User: The target is 5-carboxymethyl-2-hydroxymuconate isomerase from Alphaproteobacteria: MAHLSFEYSANLEPELDLQAFCDLMRDVMRDSGVFPLGGIRVRGTRVDVCAVASGEPEIAFIDMTVRMGQGRDEATRTEVTETLYSAAEDWLRPRIGETPFALSLEIMEIDARFAEKRFNSLHAFLKAKDVSGG

The starting binder is a nanobody: EVKLVESGGGLVQPGGSLRLSCAASGFTGRIGSMGWYRQTPGKQRDLVADIFDIGWIEYGDSVKGRFTISRDNTKNTVYLQMNSLKPEDTAVYYCAAEIFGRGTTYYWGQGTQVTVSS

Predicted structure:
Amino acid sequence: MAHLSFEYSANLEPELDLQAFCDLMRDVMRDSGVFPLGGIRVRGTRVDVCAVASGEPEIAFIDMTVRMGQGRDEATRTEVTETLYSAAEDWLRPRIGETPFALSLEIMEIDARFAEKRFNSLHAFLKAKDVSGG
Amino acid sequence: EVKLVESGGGLVQPGGSLRLSCAASGFTGRIGSMGWYRQTPGKQRDLVADIFDIGWIEYGDSVKGRFTISRDNTKNTVYLQMNSLKPEDTAVYYCAAEIFGRGTTYYWGQGTQVTVSS
């Protein structure tokens, strides 16, 4: 499992194609060589009600949280953090301009002892589709 | 050229056991997952068991508790121990792998027949 959740301030919607950002981050995760494709899920949530710093309405943010399965070492987690953050930063800098803005990312590990995913057909669907497309 | 080579199929009586193996060769990059799918004529390939590079394992509902998947990373080989076999386990069993590289690509073996018959 590899989830990237991002919360973004609503004032970004007129300025950014957030579906394109979502697709970029999915593609970066896919190309990282760390995550099975069927386990990648990226989602964005608009934040309509927030209080940020001193409260100026132009202040914007994107908070990213990656939840990944256990078993990857610290070097791999560090590399994933840098790769995802850098890709997001590179996409955002020319689009954010002079907007006061904060971008953050953290990684959390899913404890396999307290995780359940037995109702999941995504890996099988992707592999079965590859046979017909191959 | 990437190859997945299955072995261990055959004919067995109900309640019997078989052990399948699948060896991967000819790839560059990392194996993200290896596993087994089975197919009967006219149906899609169904998940039997899949093991991921970090040790995560998924089983199909109908085989859970009877089948065990394992991996030998030094040989790039996955094994499927099939116990308490039933006639409904009769199918062609395909090895499948997700292999990382410049892009994710799925690979399949040629399949091995498993027949459970009284």

Where does it sit?

Model: Numbering each chain sequentially, the binder's CDR3 loop lies against target Gly33 to Leu37, and CDR2 reaches target Arg72, Lys117 and His123. Framework and CDR residues surround the target's helical Lys127. All structures and binding effects here are computed estimates that still need experimental testing.

User: Binder Glu98, in CDR3, touches target Pro36 and hydrogen-bonds to the Leu37 backbone. Would Glu98Trp mature affinity?

Model: No, it erodes predicted affinity. The variant cannot be placed reliably, but a bulky indole probably cannot replace glutamate's backbone bond.

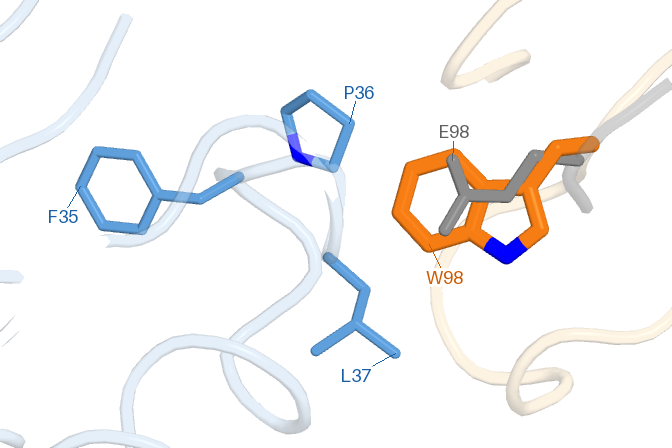
Glu98Trp, with the old side chain gray, the new one orange, and target Phe35, Pro36 and Leu37 blue. The close-ups each come from a single predicted structure, whose polar contacts are dashed; the text follows the consensus of the predictions, so the two can differ.

User: Binder Phe100, in CDR3, rests on target Gly33 through Pro36. With Phe100Ile, would binding get stronger?

Model: No, it is predicted to weaken. No dependable pose emerges; isoleucine's branch next to the backbone may fit poorly here.

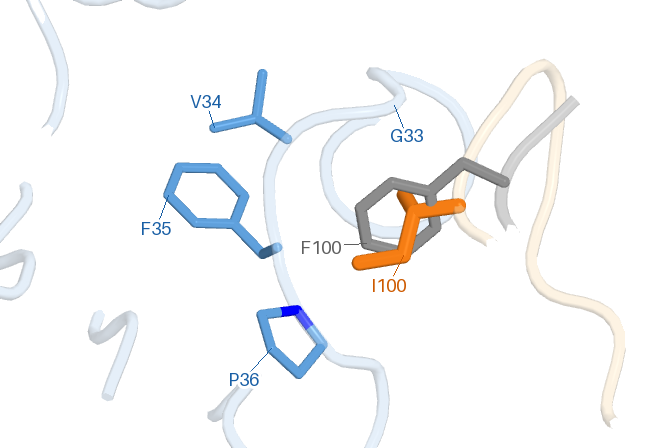
Phe100Ile beside target Gly33 through Pro36.

User: Does Phe100Pro, replacing the same ring, cost any binding?

Model: No, it gains predicted binding and is carried forward. Pro100 touches target Gly33 and Phe35, while salt bridges appear from binder Asp53 to target Arg72 and binder Arg102 to target Asp31. A smaller nonpolar residue of suitable shape may let the loops settle better.

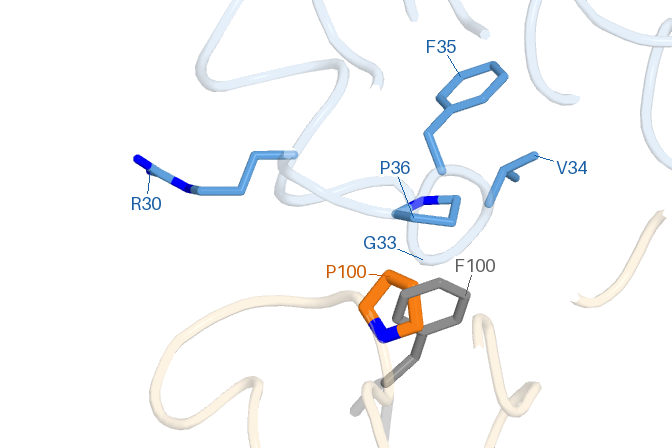
Phe100Pro beside target Arg30 and Gly33 through Pro36.

User: Binder Tyr106, in CDR3, lies against target Leu126, Lys127 and Asp130. Will the target be bound less tightly after Tyr106Asn?

Model: Yes, far less tightly in the prediction. The pose is uncertain, but small, polar asparagine probably cannot cover the helix as the ring does.

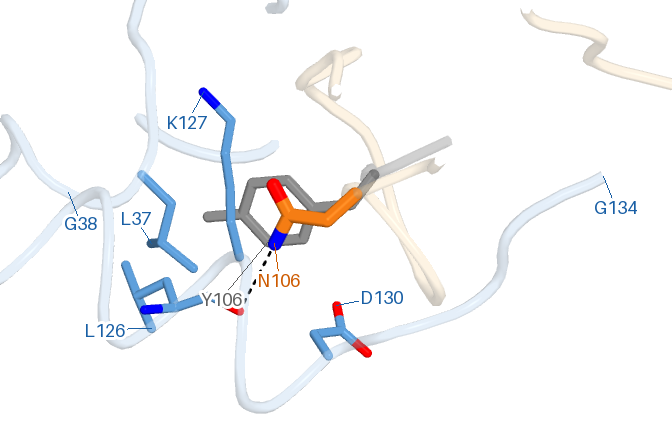
Tyr106Asn near target Leu37, Leu126, Lys127 and Asp130.

User: Binder Pro100 touches target Gly33 and Phe35. Would Pro100Glu count as affinity-maturing?

Model: No, computed affinity erodes sharply, with no trustworthy placement. A negative charge is probably costly against this largely nonpolar target loop.

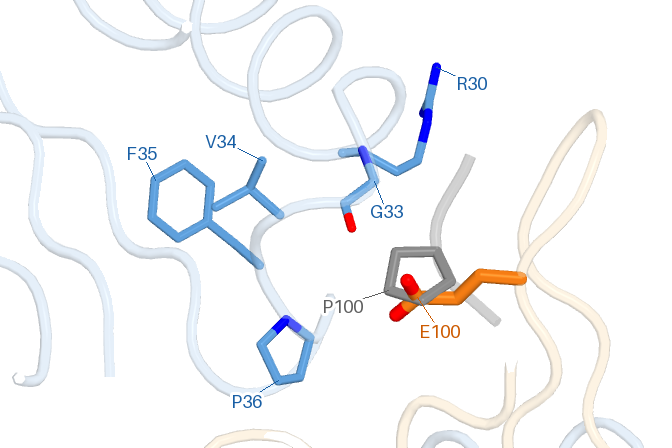
Pro100Glu beside target Arg30 and Gly33 through Pro36.

User: Binder Gly101, in CDR3, only grazes target Arg30, Asp31 and Gly33. Would Gly101Tyr strengthen binding?

Model: No, modelled binding weakens. Tyrosine finds no lasting partner. Binder Arg30 gains a salt bridge to target Glu79, but binder Pro100 leaves target Phe35 and binder Arg102 leaves target Asp31. The loop may need glycine's small size or flexibility.

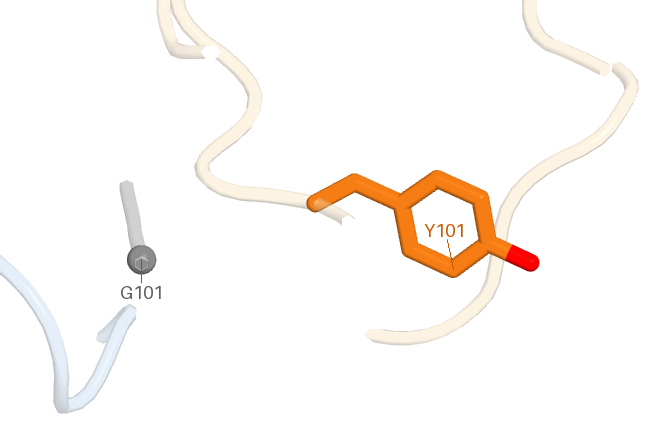
Gly101Tyr, with the old binder laid onto the new pose and no target residue close enough to draw.

User: Binder Glu98 still meets target Pro36 and the Leu37 backbone. Does Glu98Leu cost anything?

Model: Yes, much predicted binding is lost. The new contacts are unclear, but leucine's side chain cannot hydrogen-bond. Together with the tryptophan result, this suggests the position needs an acceptor for the target backbone.

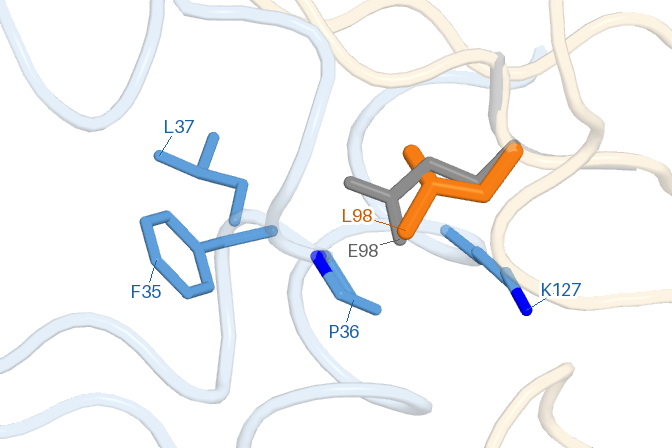
Glu98Leu laid onto the earlier design's pose, near target Phe35, Pro36, Leu37 and Lys127.

User: Binder Glu58, in CDR2, brushes target Asn120 and His123. Will the target be held less tightly after Glu58Gln?

Model: No, more tightly by prediction, so Gln58 joins Pro100 in the best design so far. It hydrogen-bonds to the target Asn120 backbone, perhaps because an amide can donate a hydrogen bond where a carboxylate cannot. Binder Trp56 also gains contact with target His123, and binder Arg30 pairs with target Glu79.

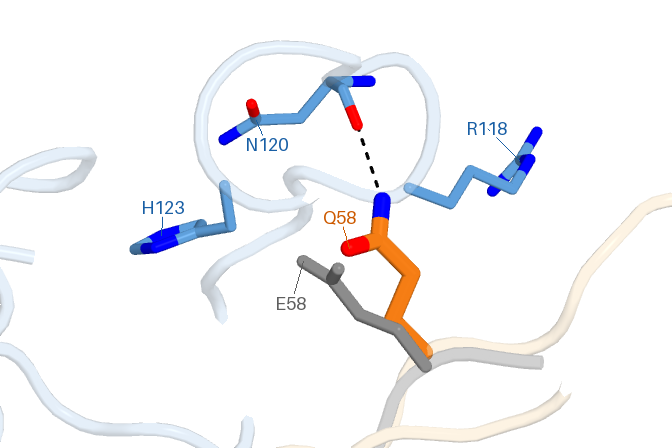
Glu58Gln beside target Arg118, Asn120 and His123.

User: Binder Tyr106 covers target Leu126, Lys127 and Asp130. Would Tyr106Gln mature affinity?

Model: No, expected affinity falls steeply, and no pose is convincing. Glutamine is longer than asparagine yet also fares badly, suggesting that the broad aromatic surface matters.

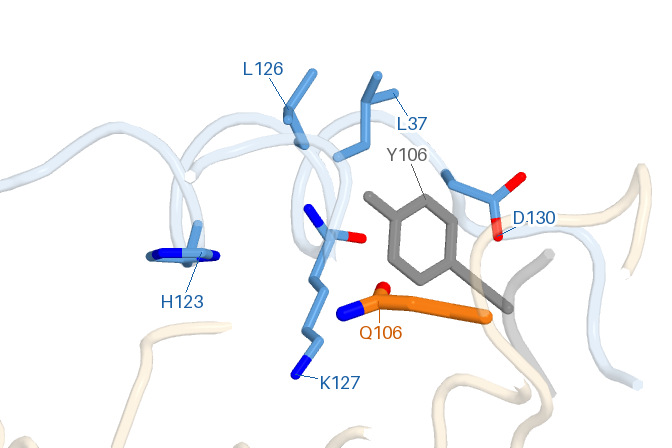
Tyr106Gln laid onto the earlier design's pose, near target Leu126, Lys127 and Asp130.

User: The binder's Arg30, in CDR1, touches target Val34 and forms a salt bridge with target Glu79. With Arg30Met, would binding get stronger?

Model: No, it is predicted to weaken. Methionine keeps the Val34 contact but loses the bridge, so pairing with that acidic helix residue probably contributes.

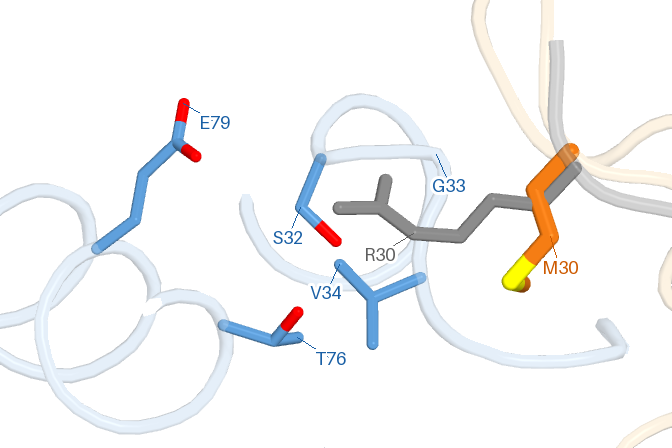
Binder Arg30Met near target Gly33, Val34, Thr76 and Glu79.

User: Binder Thr105, in CDR3, has no consistent target contact. Does Thr105Arg cost any binding?

Model: No, computed binding improves, and the edit is kept. Arg105 hydrogen-bonds to the backbones of target Arg30 and Phe35 and leans on target Leu37, while binder Pro100 adds contact with target Val34. Arginine's length probably brings its donors to carbonyls that threonine cannot reach.

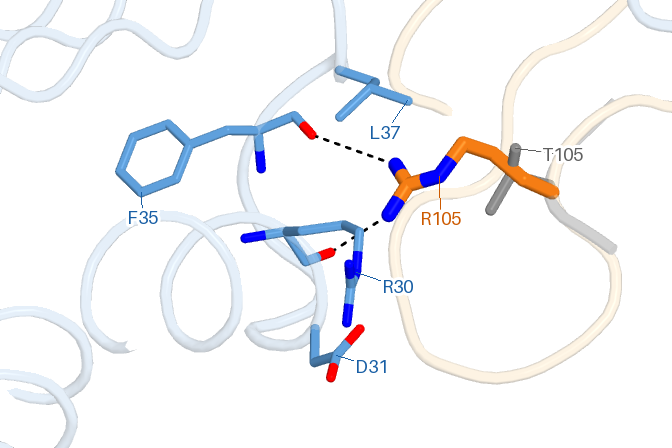
Thr105Arg beside target Arg30, Asp31, Phe35 and Leu37.

User: Binder Pro100 now touches target Gly33, Val34 and Phe35. Will the target be bound less tightly after Pro100Ile?

Model: Yes, far less tightly in the model. Isoleucine keeps Gly33 and Phe35 but loses Val34. Binder Thr104 gains target Leu37, while binder Arg30 loses a hydrogen bond to target Thr76 and binder Arg102 leaves target Asp31. Again, branching beside the backbone may distort the loop.

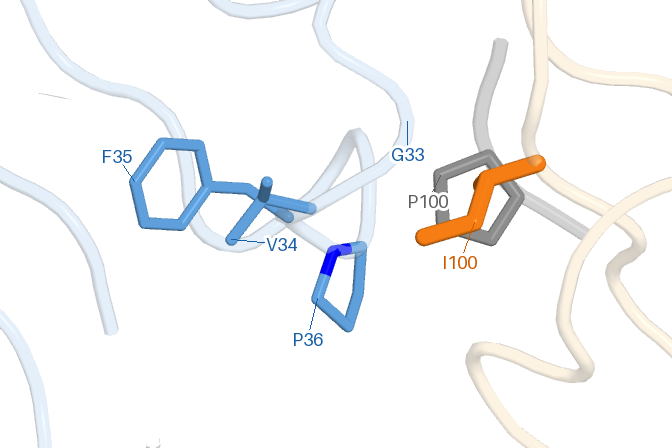
Pro100Ile beside target Gly33 through Pro36.

User: Binder Arg105 bonds to the backbones of target Arg30 and Phe35 and touches Leu37. Would Arg105Lys be affinity-maturing?

Model: No, predicted affinity erodes greatly. Lysine makes no stable target contact, and binder Arg102 loses its bridge to target Asp31. Positive charge alone seems insufficient; arginine's flat, branched tip can donate hydrogen bonds in several directions across this backbone.

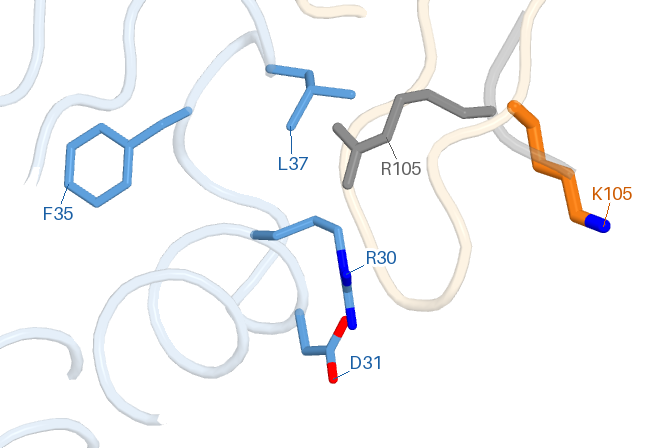
Arg105Lys beside target Arg30, Asp31, Phe35 and Leu37.

User: Binder Phe52, in CDR2, sits against target Pro36 and His123. Would Phe52Asn strengthen binding?

Model: No, modelled binding becomes much weaker. Asparagine merely skims target Lys117. Binder Ile54 gains target Gly69 and Gly71, binder Trp56 trades target His123 for Met1, and binder Arg30 loses target Thr76. The ring probably fills a space that these shifts cannot make up for.

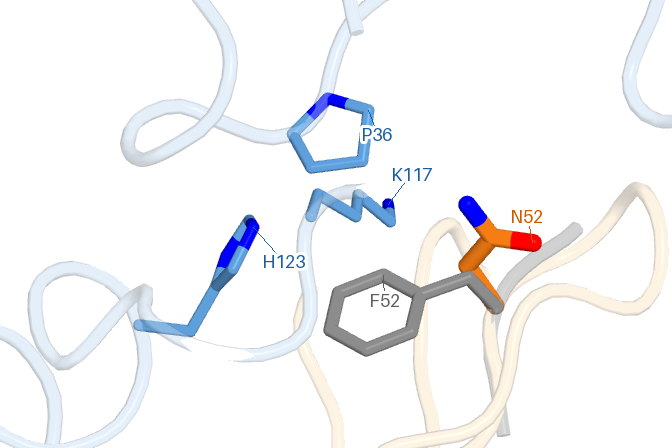
Phe52Asn near target Pro36, Lys117 and His123.

User: Binder Arg102, in CDR3, rests on target Asp31 and forms a salt bridge with it. Does Arg102Pro cost anything?

Model: No, predicted binding roughly holds, though without a gain Arg102 stays. Proline still touches Asp31, so the bridge seems dispensable, perhaps because water competes for those charges.

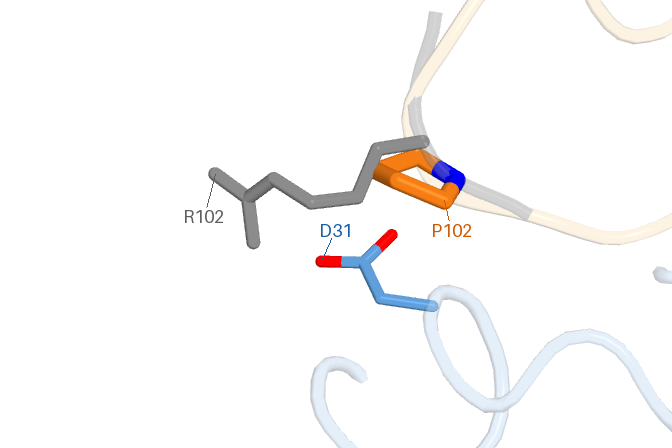
Arg102Pro beside target Asp31.

User: Binder Pro100 still contacts target Gly33, Val34 and Phe35. Will the target be held less tightly after Pro100Leu?

Model: No, about equally tightly by prediction, and Pro100 stays. Leucine keeps those contacts and adds target Pro36, perhaps offsetting the hydrogen bonds lost from binder Arg30 to target Thr76 and binder Arg105 to target Phe35. Leucine branches farther from the backbone than isoleucine, which may explain why it is tolerated.

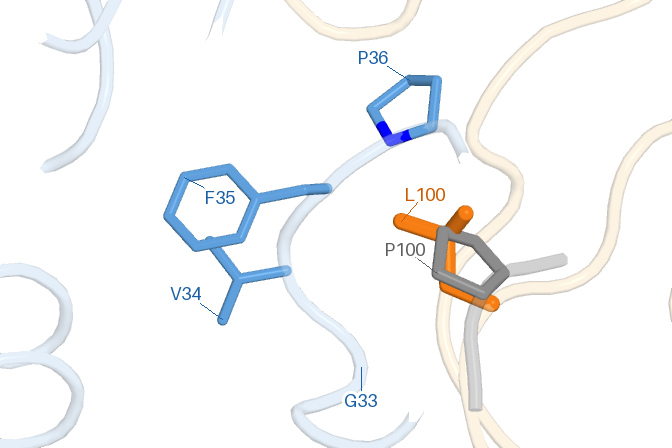
Pro100Leu beside target Gly33 through Pro36.

User: Which design ranks highest overall?

Model: The one carrying Glu58Gln + Phe100Pro + Thr105Arg. It is predicted to bind far better than the start, with a confidently modelled interface.

Its sequence is: EVKLVESGGGLVQPGGSLRLSCAASGFTGRIGSMGWYRQTPGKQRDLVADIFDIGWIQYGDSVKGRFTISRDNTKNTVYLQMNSLKPEDTAVYYCAAEIPGRGTRYYWGQGTQVTVSS

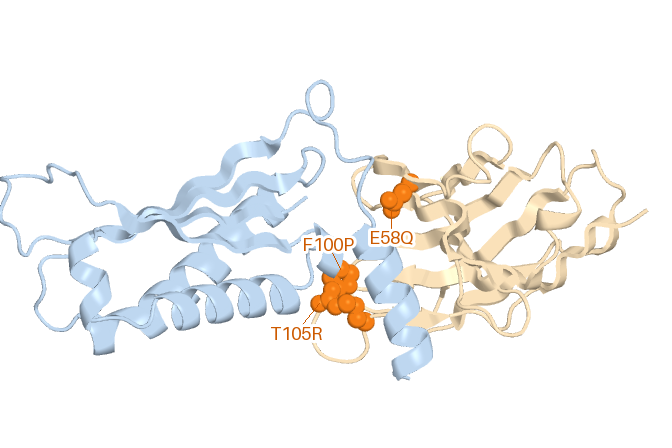
The whole final complex, target pale blue and binder pale orange, with side chains that differ from the start as orange spheres.

User: What does this target want from a binder?

Model: The predictions favor hydrogen bonds to the target's backbone, from binder Glu98 to Leu37, binder Gln58 to Asn120, and binder Arg105 to Arg30 and Phe35. They favor aromatic rings at binder 52, against target Pro36 and His123, and at binder 106, against target Lys127 and Asp130. Binder position 100 does best with proline or leucine, 101 with glycine, and 30 with arginine facing target Glu79, while 102 tolerates losing its charge. Binder Ser33, Tyr37, Asp50 and Trp108 also surround target Lys127, though no variant tests them.

They disfavor small amides in place of those aromatic rings, hydrophobic residues at binder 98, isoleucine or glutamate at 100, tyrosine at 101, methionine at 30, and lysine as a stand-in for arginine at 105.